# Shaping a minibinder against a DUF5625 protein

The target is a DUF5625 domain-containing protein from Gammaproteobacteria, and the sequence used here may be a single domain of it.

Target sequence: MMFKQKLVLSLAFLFLSACASSTKNIKVGQGLETNQGIVVTKIHSNWDGYNNPLLADLEFIFSQKEGKKKGYKFVLTKADDLKVVALPAGDYQWFRILFGNYYMELEGGFTIKSNEITYIGDIYSQLNLGMFSMSGETRVTDESAQIKNDLQAHFPKLLEIHKITTDLTLLKQM

Starting minibinder, 65 residues: MSYRAIKRFGKLSKSGSILFRVTIYEDDDGNRIARIEARSDIMEEIGRLFRENYPDIPYEVVRID

Structure prediction before any mutation:
């Protein structure tokens, strides 16, 4: 009994990184499915993979707290990367930052409400890669005014259709 | 007086298994210790690297393969 529970928990931790679905930004004019909301963040980092195609991806992995506990990830495509993603409404928990095969575990989470836009803050992640480990500082800031400008520029009408609420993520590196 | 994990990081193999994992624990008085889980062929190197980067934290290295 305890062995099976420990094995399942161990496998879940191992598989979240490999099984997490890469998120994509919504398309302009895209509607929401029933019980979906929109999460918005902008991720700022010292990652430079768009100038160096041999550099590993930088991934922020999270999962649903309840239900199927499906894993998702934001994969950076540029240094200041606006994410506007439709996901099932509900509570989410952070799992880890993954850079190639280096990782740092995360704590905290965020909540997505149905038919609304939830801005979870701008995430700043300064990564230090040594011979031994990836380390760094992660912080979350409220850039609501700038994010609304970004949304209006890239997704005209989105803010006319959906209410936006700021609900800063609790995100802490372990 | 119990230890709580406050930091955990490491490196994964191509298959997603752990090559090494470092957990830093802290008790209620702020004392820190670390547990380093590593494959046998890298235990000495990972221990040395941890000591170089965290010289003030006592640690033990545990084999995971």
């Amino acid at each position: 009994m305890m062995f099976k529970q420990k094995l399942v928990l161990s496998l879940a931790f191992l598989f979240l990184s490999a099984c997490a679905s890469s998120t994509k930004n919504i398309k302009v004019g895209q509607g929401l499915e029933t019980n979906q909301g929109i999460v918005v963040t902008k991720i700022h980092s010292n990652w430079d993979g768009y100038n160096n195609p041999l550099l590993a991806d930088l991934e922020f992995i999270f999962s649903q707290k309840e239900g199927k506990k499906k894993g998702y990830k934001f994969v950076l495509t540029k240094a200041d990367d606006l994410k506007v993603v439709a996901l099932p409404a509900g509570d989410y928990q952070w799992f880890r930052i993954l850079f190639g095969n280096y990782y740092m575990e995360l704590e905290g989470g965020f909540t997505i409400k149905s038919n609304e836009i939830t801005y979870i803050g701008d995430i700043y992640s300064q990564l230090n890669l040594g011979m031994f480990s990836m380390s760094g500082e992660t912080r979350v800031t409220d850039e609501s005014a700038q994010i609304k400008n970004d949304l209006q520029a890239h997704f005209p009408k989105l803010l006319e259709i959906h209410k936006i609420t700021t609900d800063l993520t609790l995100l802490k590196q372990m | 007086m119990s230890y709580r994990a406050i930091k955990r990081f490491g490196k994964l193999s191509k298959s997603g298994s752990i090559l090494f994992r470092v957990t830093i624990y802290e008790d209620d008085d702020g004392n820190r210790i670390a547990r380093i889980e590593a494959r046998s062929d890298i235990m000495e190197e990972i221990g040395r690297l941890f000591r170089e980067n965290y010289p003030d934290i006592p640690y033990e290295v545990v084999r995971i393969d």

The target's site centres on a strand containing Y102, Y103, M104 and E105, with N101, F132, S133 and M174 in nearby loops. All structures here are predictions, and every outcome is inferred from them rather than measured.

At the start, the binder's first strand pairs with the target through backbone hydrogen bonds from binder R8, G10 and L12. Target F132 sits among binder F9 in the first strand, F20 and V22 in the second, and I46, L49, F50 and N53 in the helix. Each step makes one or two swaps in the current lead, the best design so far, and is judged against it.

## 1. G10→A/L12→K

Once G10→A/L12→K is introduced, the predicted interaction between binder and target weakens. In the lead's first strand, G10 pairs its backbone with target Y103, while L12 hydrogen-bonds to target N101 and rests against Y103. The variant cannot be placed reliably on the target.

Alanine may crowd a spot where glycine fits, and lysine may be a poorer partner for an aromatic ring, but the two effects cannot be separated. The starting design remains the lead.

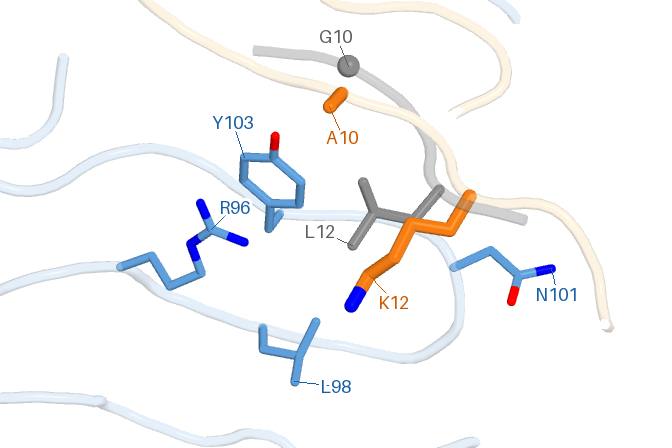
G10→A/L12→K near target N101 and Y103, with old side chains in gray, new ones in orange and target residues in blue. Each close-up shows one of several predicted models, with close polar atoms joined by dashes; only those that persist from model to model count as bonds in the text.

## 2. L12→R

Summary for L12→R: a predicted setback. Leucine's contacts with target N101 and Y103 give way to an uncertain binding position, and the swap is dropped.

Arginine can make the same backbone hydrogen bonds, so the side chain is the likely cause. Its charge may suit Y103 less well than a compact hydrocarbon does, and may be repelled by nearby target R96. The same reasoning fits the lysine in step 1.

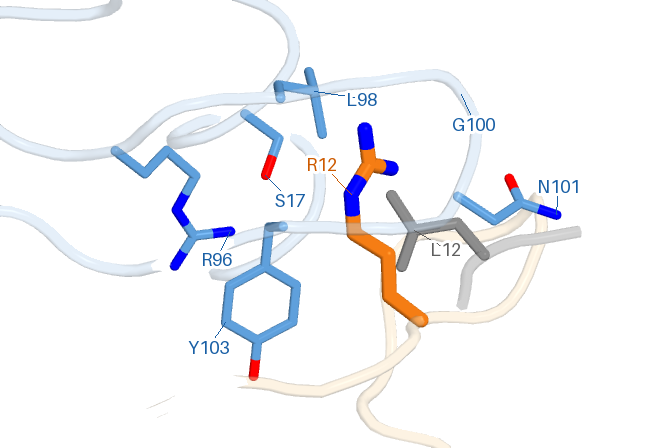
L12→R with target R96, L98, N101 and Y103.

## 3. F9→L/K11→P

Predicted affinity following F9→L/K11→P turns out lower. Binder F9 lies against target M104, F132 and S133, and binder K11 against target N101 and Y102. No dependable arrangement emerges for the variant, so the lead stands.

Leucine offers less surface than phenylalanine, while proline lacks a backbone NH and tends to distort strands. Either could unsettle the first strand's fit.

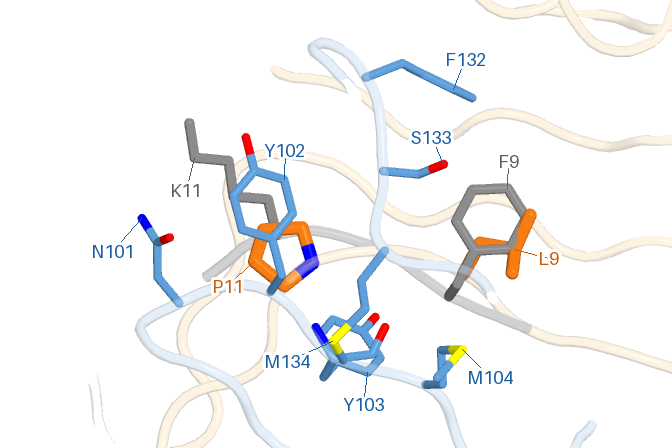
F9→L/K11→P laid onto the earlier design's pose, beside target N101, Y102, M104 and F132.

## 4. F20→A/I42→V

With F20→A/I42→V in place, the modelled interaction strengthens. On the second strand, F20 presses against target F132, whereas A20 only grazes target Y103. Loop position 42 has no lasting target contact with either side chain. The binder shifts, and its L49 gains contact with target M131.

Removing a bulky ring may let the binder settle differently, although neither swap is tested alone. Both are carried into the new lead.

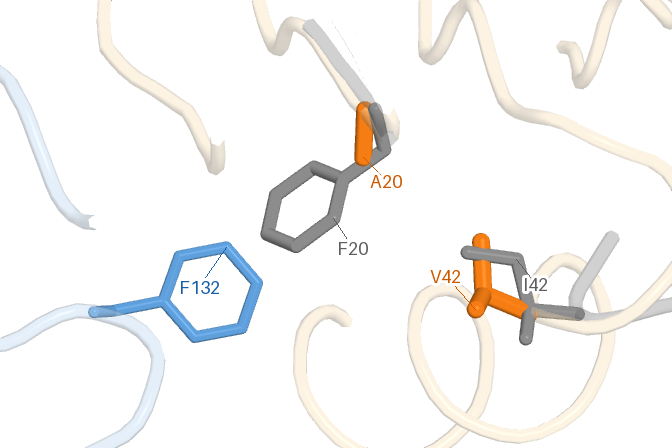
F20→A/I42→V with target F132.

## 5. K11→F/F50→Q

Summary for K11→F/F50→Q: a large predicted setback. Binder K11 lies along target N101 and Y102, while helix residue F50 has no steady target contact in the current lead. The variant has no trustworthy placement and is discarded.

A rigid ring may fit poorly where lysine's flexible chain lies. Polar glutamine could also loosen the helix's packing within the binder.

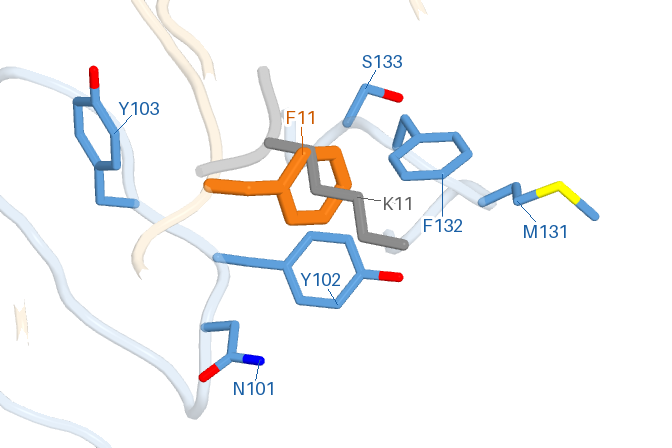
K11→F beside target N101, Y102 and Y103.

## 6. I18→M/I46→V

Computed affinity following I18→M/I46→V comes out lower. Binder loop residue I18 brushes target Y103, and methionine loses even that. In the helix, I46 skims target M131, whereas V46 sits against target F132.

The contacts do not clearly explain the decline, and they show that gaining contact with F132 is no guarantee of improvement. Neither swap is kept.

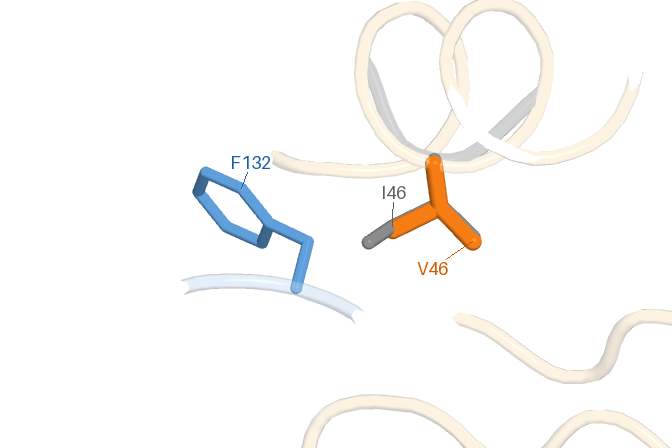
I46→V beside target F132, with the old binder laid onto the new pose.

## 7. F9→Y/F50→I

Once F9→Y/F50→I is introduced, the predicted interaction weakens sharply. In the lead, F9 rests on target M104 and F50 makes no stable target contact. The variant's position is unresolved, and the lead is retained.

Tyrosine adds a hydroxyl that may be costly to bury beside methionine. However, this pair also removes F50, as step 5 does, so damage to the binder's own packing is plausible too.

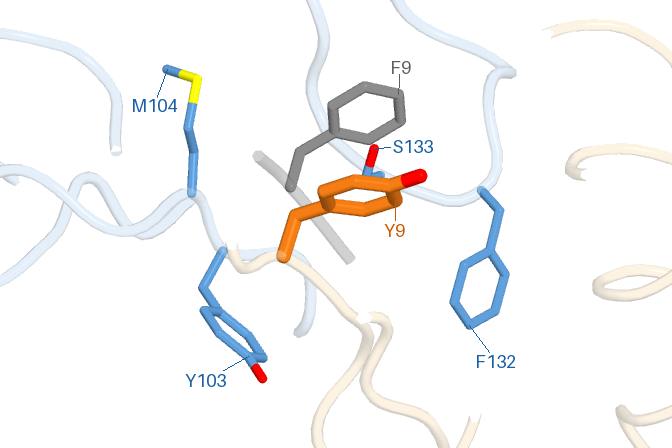
F9→Y with target Y103, M104, F132 and S133.

## 8. R8→Y

For R8→Y, the prediction is a setback. Binder R8, in the first strand, makes backbone hydrogen bonds with target E105 and M174. It also lies against E105 and forms a salt bridge with it. With tyrosine, no convincing complex is found, and the swap is dropped.

Tyrosine retains the backbone groups but has no positive charge, which suggests that charge pairing helps hold this part of the strand in place.

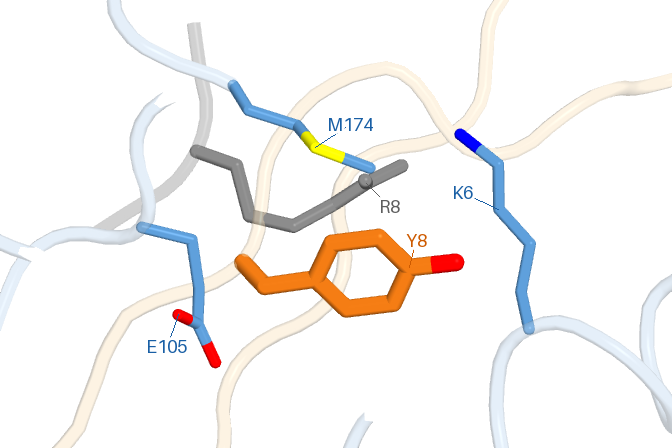
R8→Y near target E105 and M174.

## 9. R8→N/A20→Y

Expected affinity following R8→N/A20→Y is lower. The lead has R8 bonded to target E105 and M174, and A20 just reaching target Y103. The variant's placement is too uncertain to assign contacts, and the lead stays.

Short, neutral asparagine cannot replace the salt bridge, consistent with step 8. The paired result does not reveal what the swap at position 20 contributes.

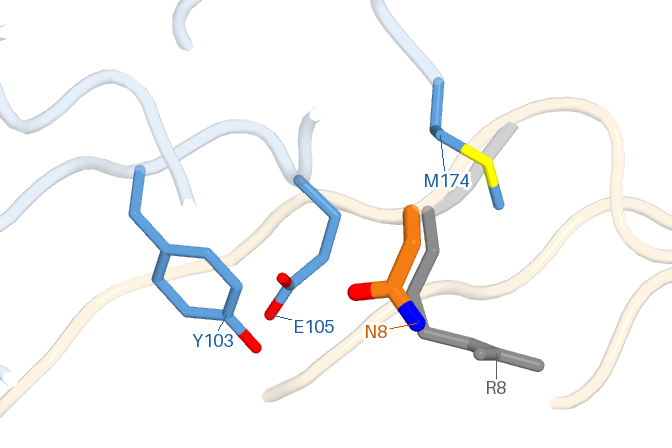
R8→N with target Y103, E105 and M174.

## 10. I18→R/R21→H

Once I18→R/R21→H is introduced, the computed interaction strengthens. Both original residues touch target Y103 only lightly. Now H21, on the second strand, hydrogen-bonds to Y103 and packs against it, while loop residue R18 brushes target Y103 and E105.

Histidine's compact polar ring plausibly suits tyrosine, which offers both a flat face and a hydroxyl. Arginine may add some attraction to acidic E105. Neither can take sole credit, and both enter the new lead.

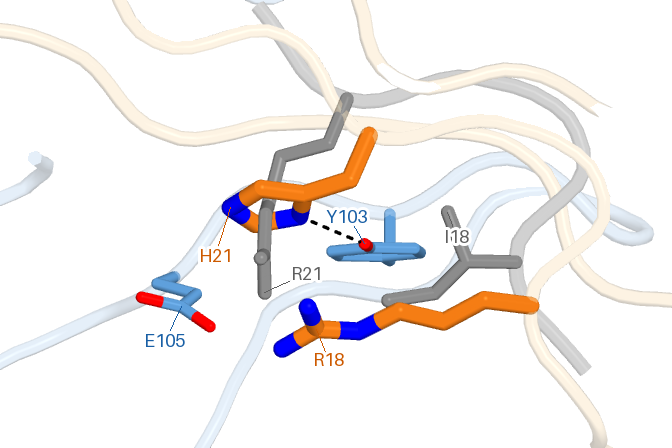
I18→R/R21→H beside target Y103 and E105.

## 11. F9→W

Summary for F9→W: a setback in predicted binding. Binder F9 contacts target M104, whereas W9 hydrogen-bonds to the backbone of target F132 and leans on S133. The binder moves, bringing its I46 against F132.

The larger ring apparently trades away useful hydrophobic packing on M104, and the new contacts do not seem to compensate. The lead keeps F9.

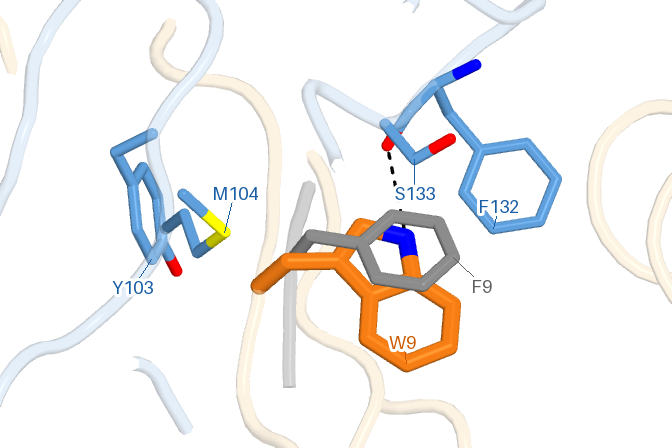
F9→W among target M104, F132 and S133.

## 12. R8→L/K11→D

Predicted affinity following R8→L/K11→D turns out far lower. In the current lead, R8 pairs its backbone with target E105 and forms a salt bridge with target E107, while K11 rests on target Y102. The variant finds no reliable docking position and is set aside.

Two positive charges disappear and a negative one arrives on a strand that binds near glutamates, which is probably unfavorable. Aspartate is also a poor strand former, with little hydrocarbon to lay against tyrosine.

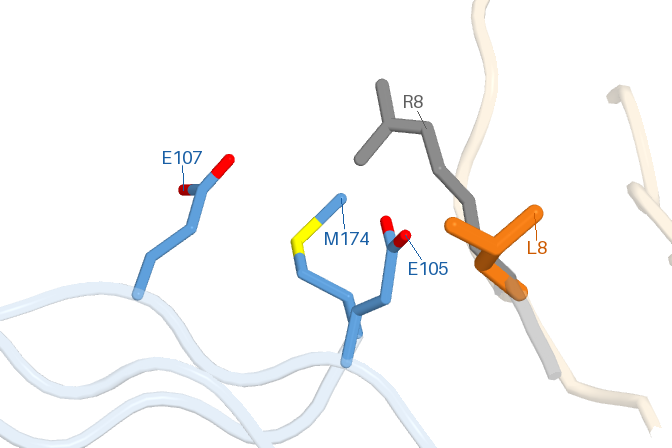
R8→L, with the variant laid onto the earlier design's pose, near target E105, E107 and M174.

## 13. F9→N/R18→A

With F9→N/R18→A introduced, the modelled interaction weakens greatly. Beforehand, binder F9 sits on target M104 and R18 grazes target Y103 and E105. Afterwards, the arrangement of the complex is uncertain.

Small, polar asparagine probably cannot supply the ring's hydrophobic packing, and losing R18's charge may add to the cost. The lead is unchanged.

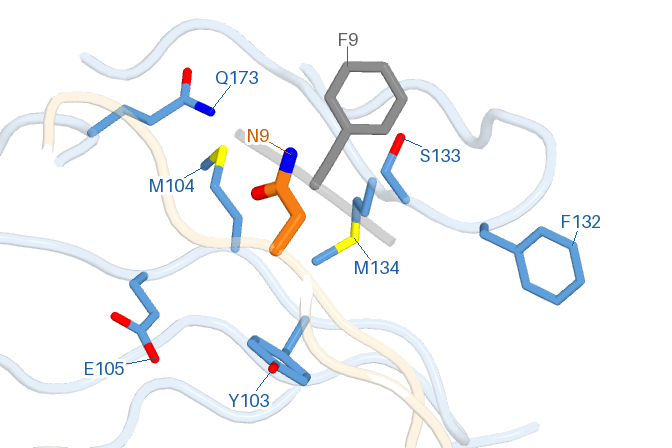
F9→N near target M104, F132 and S133.

## 14. A20→Y

Summary for A20→Y: a large predicted improvement. Binder A20 scarcely reaches target Y103, but Y20 extends from the second strand to pack against target F132 and hydrogen-bond to its backbone. The binder shifts, and its I46 also meets F132. This variant becomes the lead.

Tyrosine restores the aromatic contact of the original phenylalanine and adds a polar anchor. That may explain why it helps where phenylalanine proves dispensable in step 4, though the two rings are never compared in the same background. The same swap appears in the losing pair of step 9, where R8→N may mask its benefit, or the absence of R18 and H21 may matter.

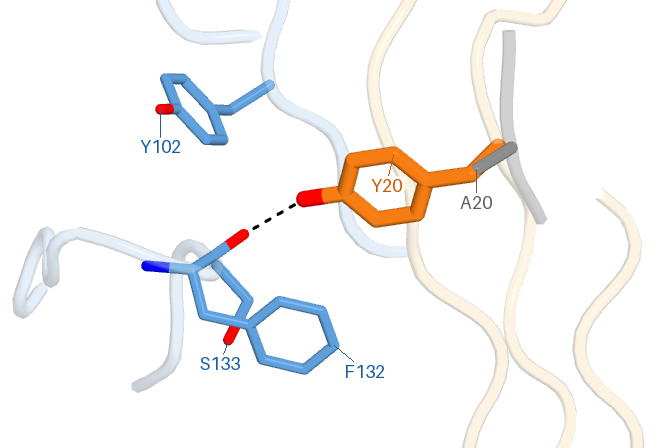
A20→Y near target Y102, F132 and S133, with the old binder laid onto the new pose.

## 15. M1→S

Computed affinity following M1→S is about unchanged. Neither residue at the binder's N-terminus has a lasting target contact, so the change in size and polarity probably has little to act on. The lead keeps M1.

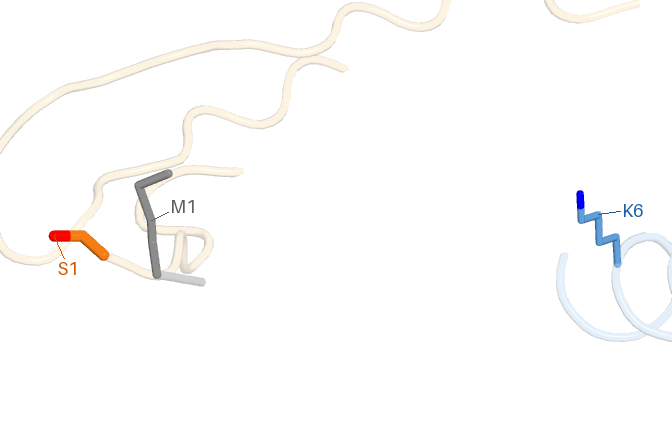
M1→S with target K6.

## 16. F9→Y/Y20→M

Once F9→Y/Y20→M is introduced, the predicted interaction weakens severely. In the lead, F9 touches target M104, F132 and S133, while Y20 holds F132 through packing and a hydrogen bond. The variant cannot be positioned with confidence and is not kept.

Methionine has neither tyrosine's ring nor its hydroxyl. F9→Y also features in the large loss of step 7, but it is never tried alone, so either swap could be responsible.

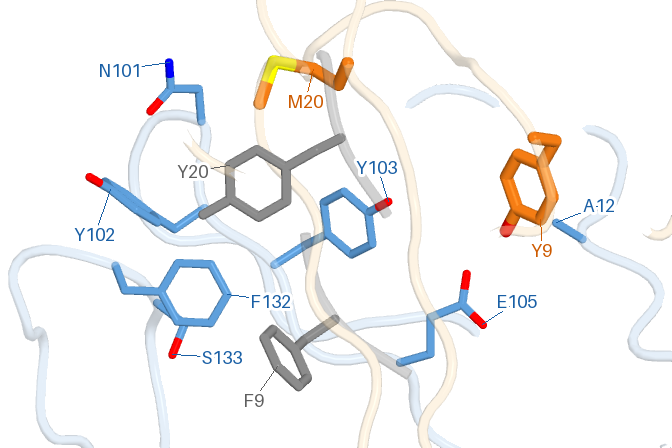
F9→Y/Y20→M laid onto the earlier design's pose, with target Y102, Y103, F132 and S133.

## The resulting design

The best design overall comes from step 14 and is predicted to bind far better than the start. Its net changes are I18→R/F20→Y/R21→H/I42→V, and its interface is modelled with confidence.

Final sequence: MSYRAIKRFGKLSKSGSRLYHVTIYEDDDGNRIARIEARSDVMEEIGRLFRENYPDIPYEVVRID

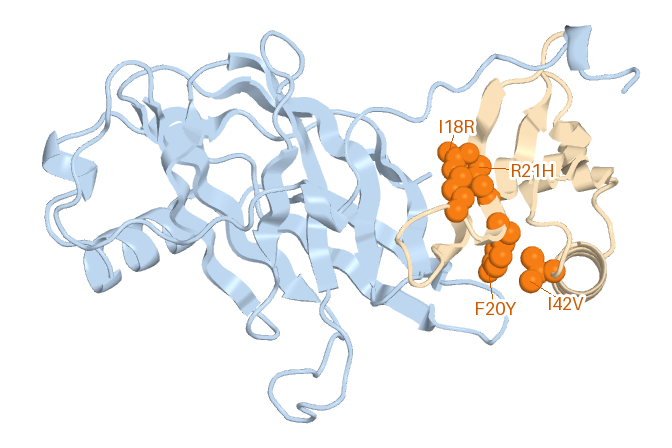
The whole final complex, with the target in pale blue, the binder in pale orange and side chains that differ from the start as orange spheres.

## What this target wants from a binder

The predictions favor a binder strand whose R8, G10 and L12 pair with the backbone of target E105, Y103 and N101, respectively. Along it, they favor a long, positive side chain at 8 for target E105 and E107, phenylalanine at 9 for target M104 and F132, and hydrophobic leucine at 12 for target Y103. Binder G10 and K11 are sensible to retain, though they are only changed in paired swaps.

The models also favor engaging two target aromatics through both packing and hydrogen bonding. Tyrosine at binder position 20 does this for target F132 and gives the clearest single gain, while helix residues I46, L49, F50 and N53 surround the same ring. Binder H21 does likewise for target Y103, although its benefit is seen only together with R18.

The predictions argue against removing the charge at binder position 8, adding positive charge at 12, or enlarging F9 to tryptophan. Paired swaps also suggest caution with other replacements of F9, with proline, aspartate or phenylalanine at 11, and with removing F50.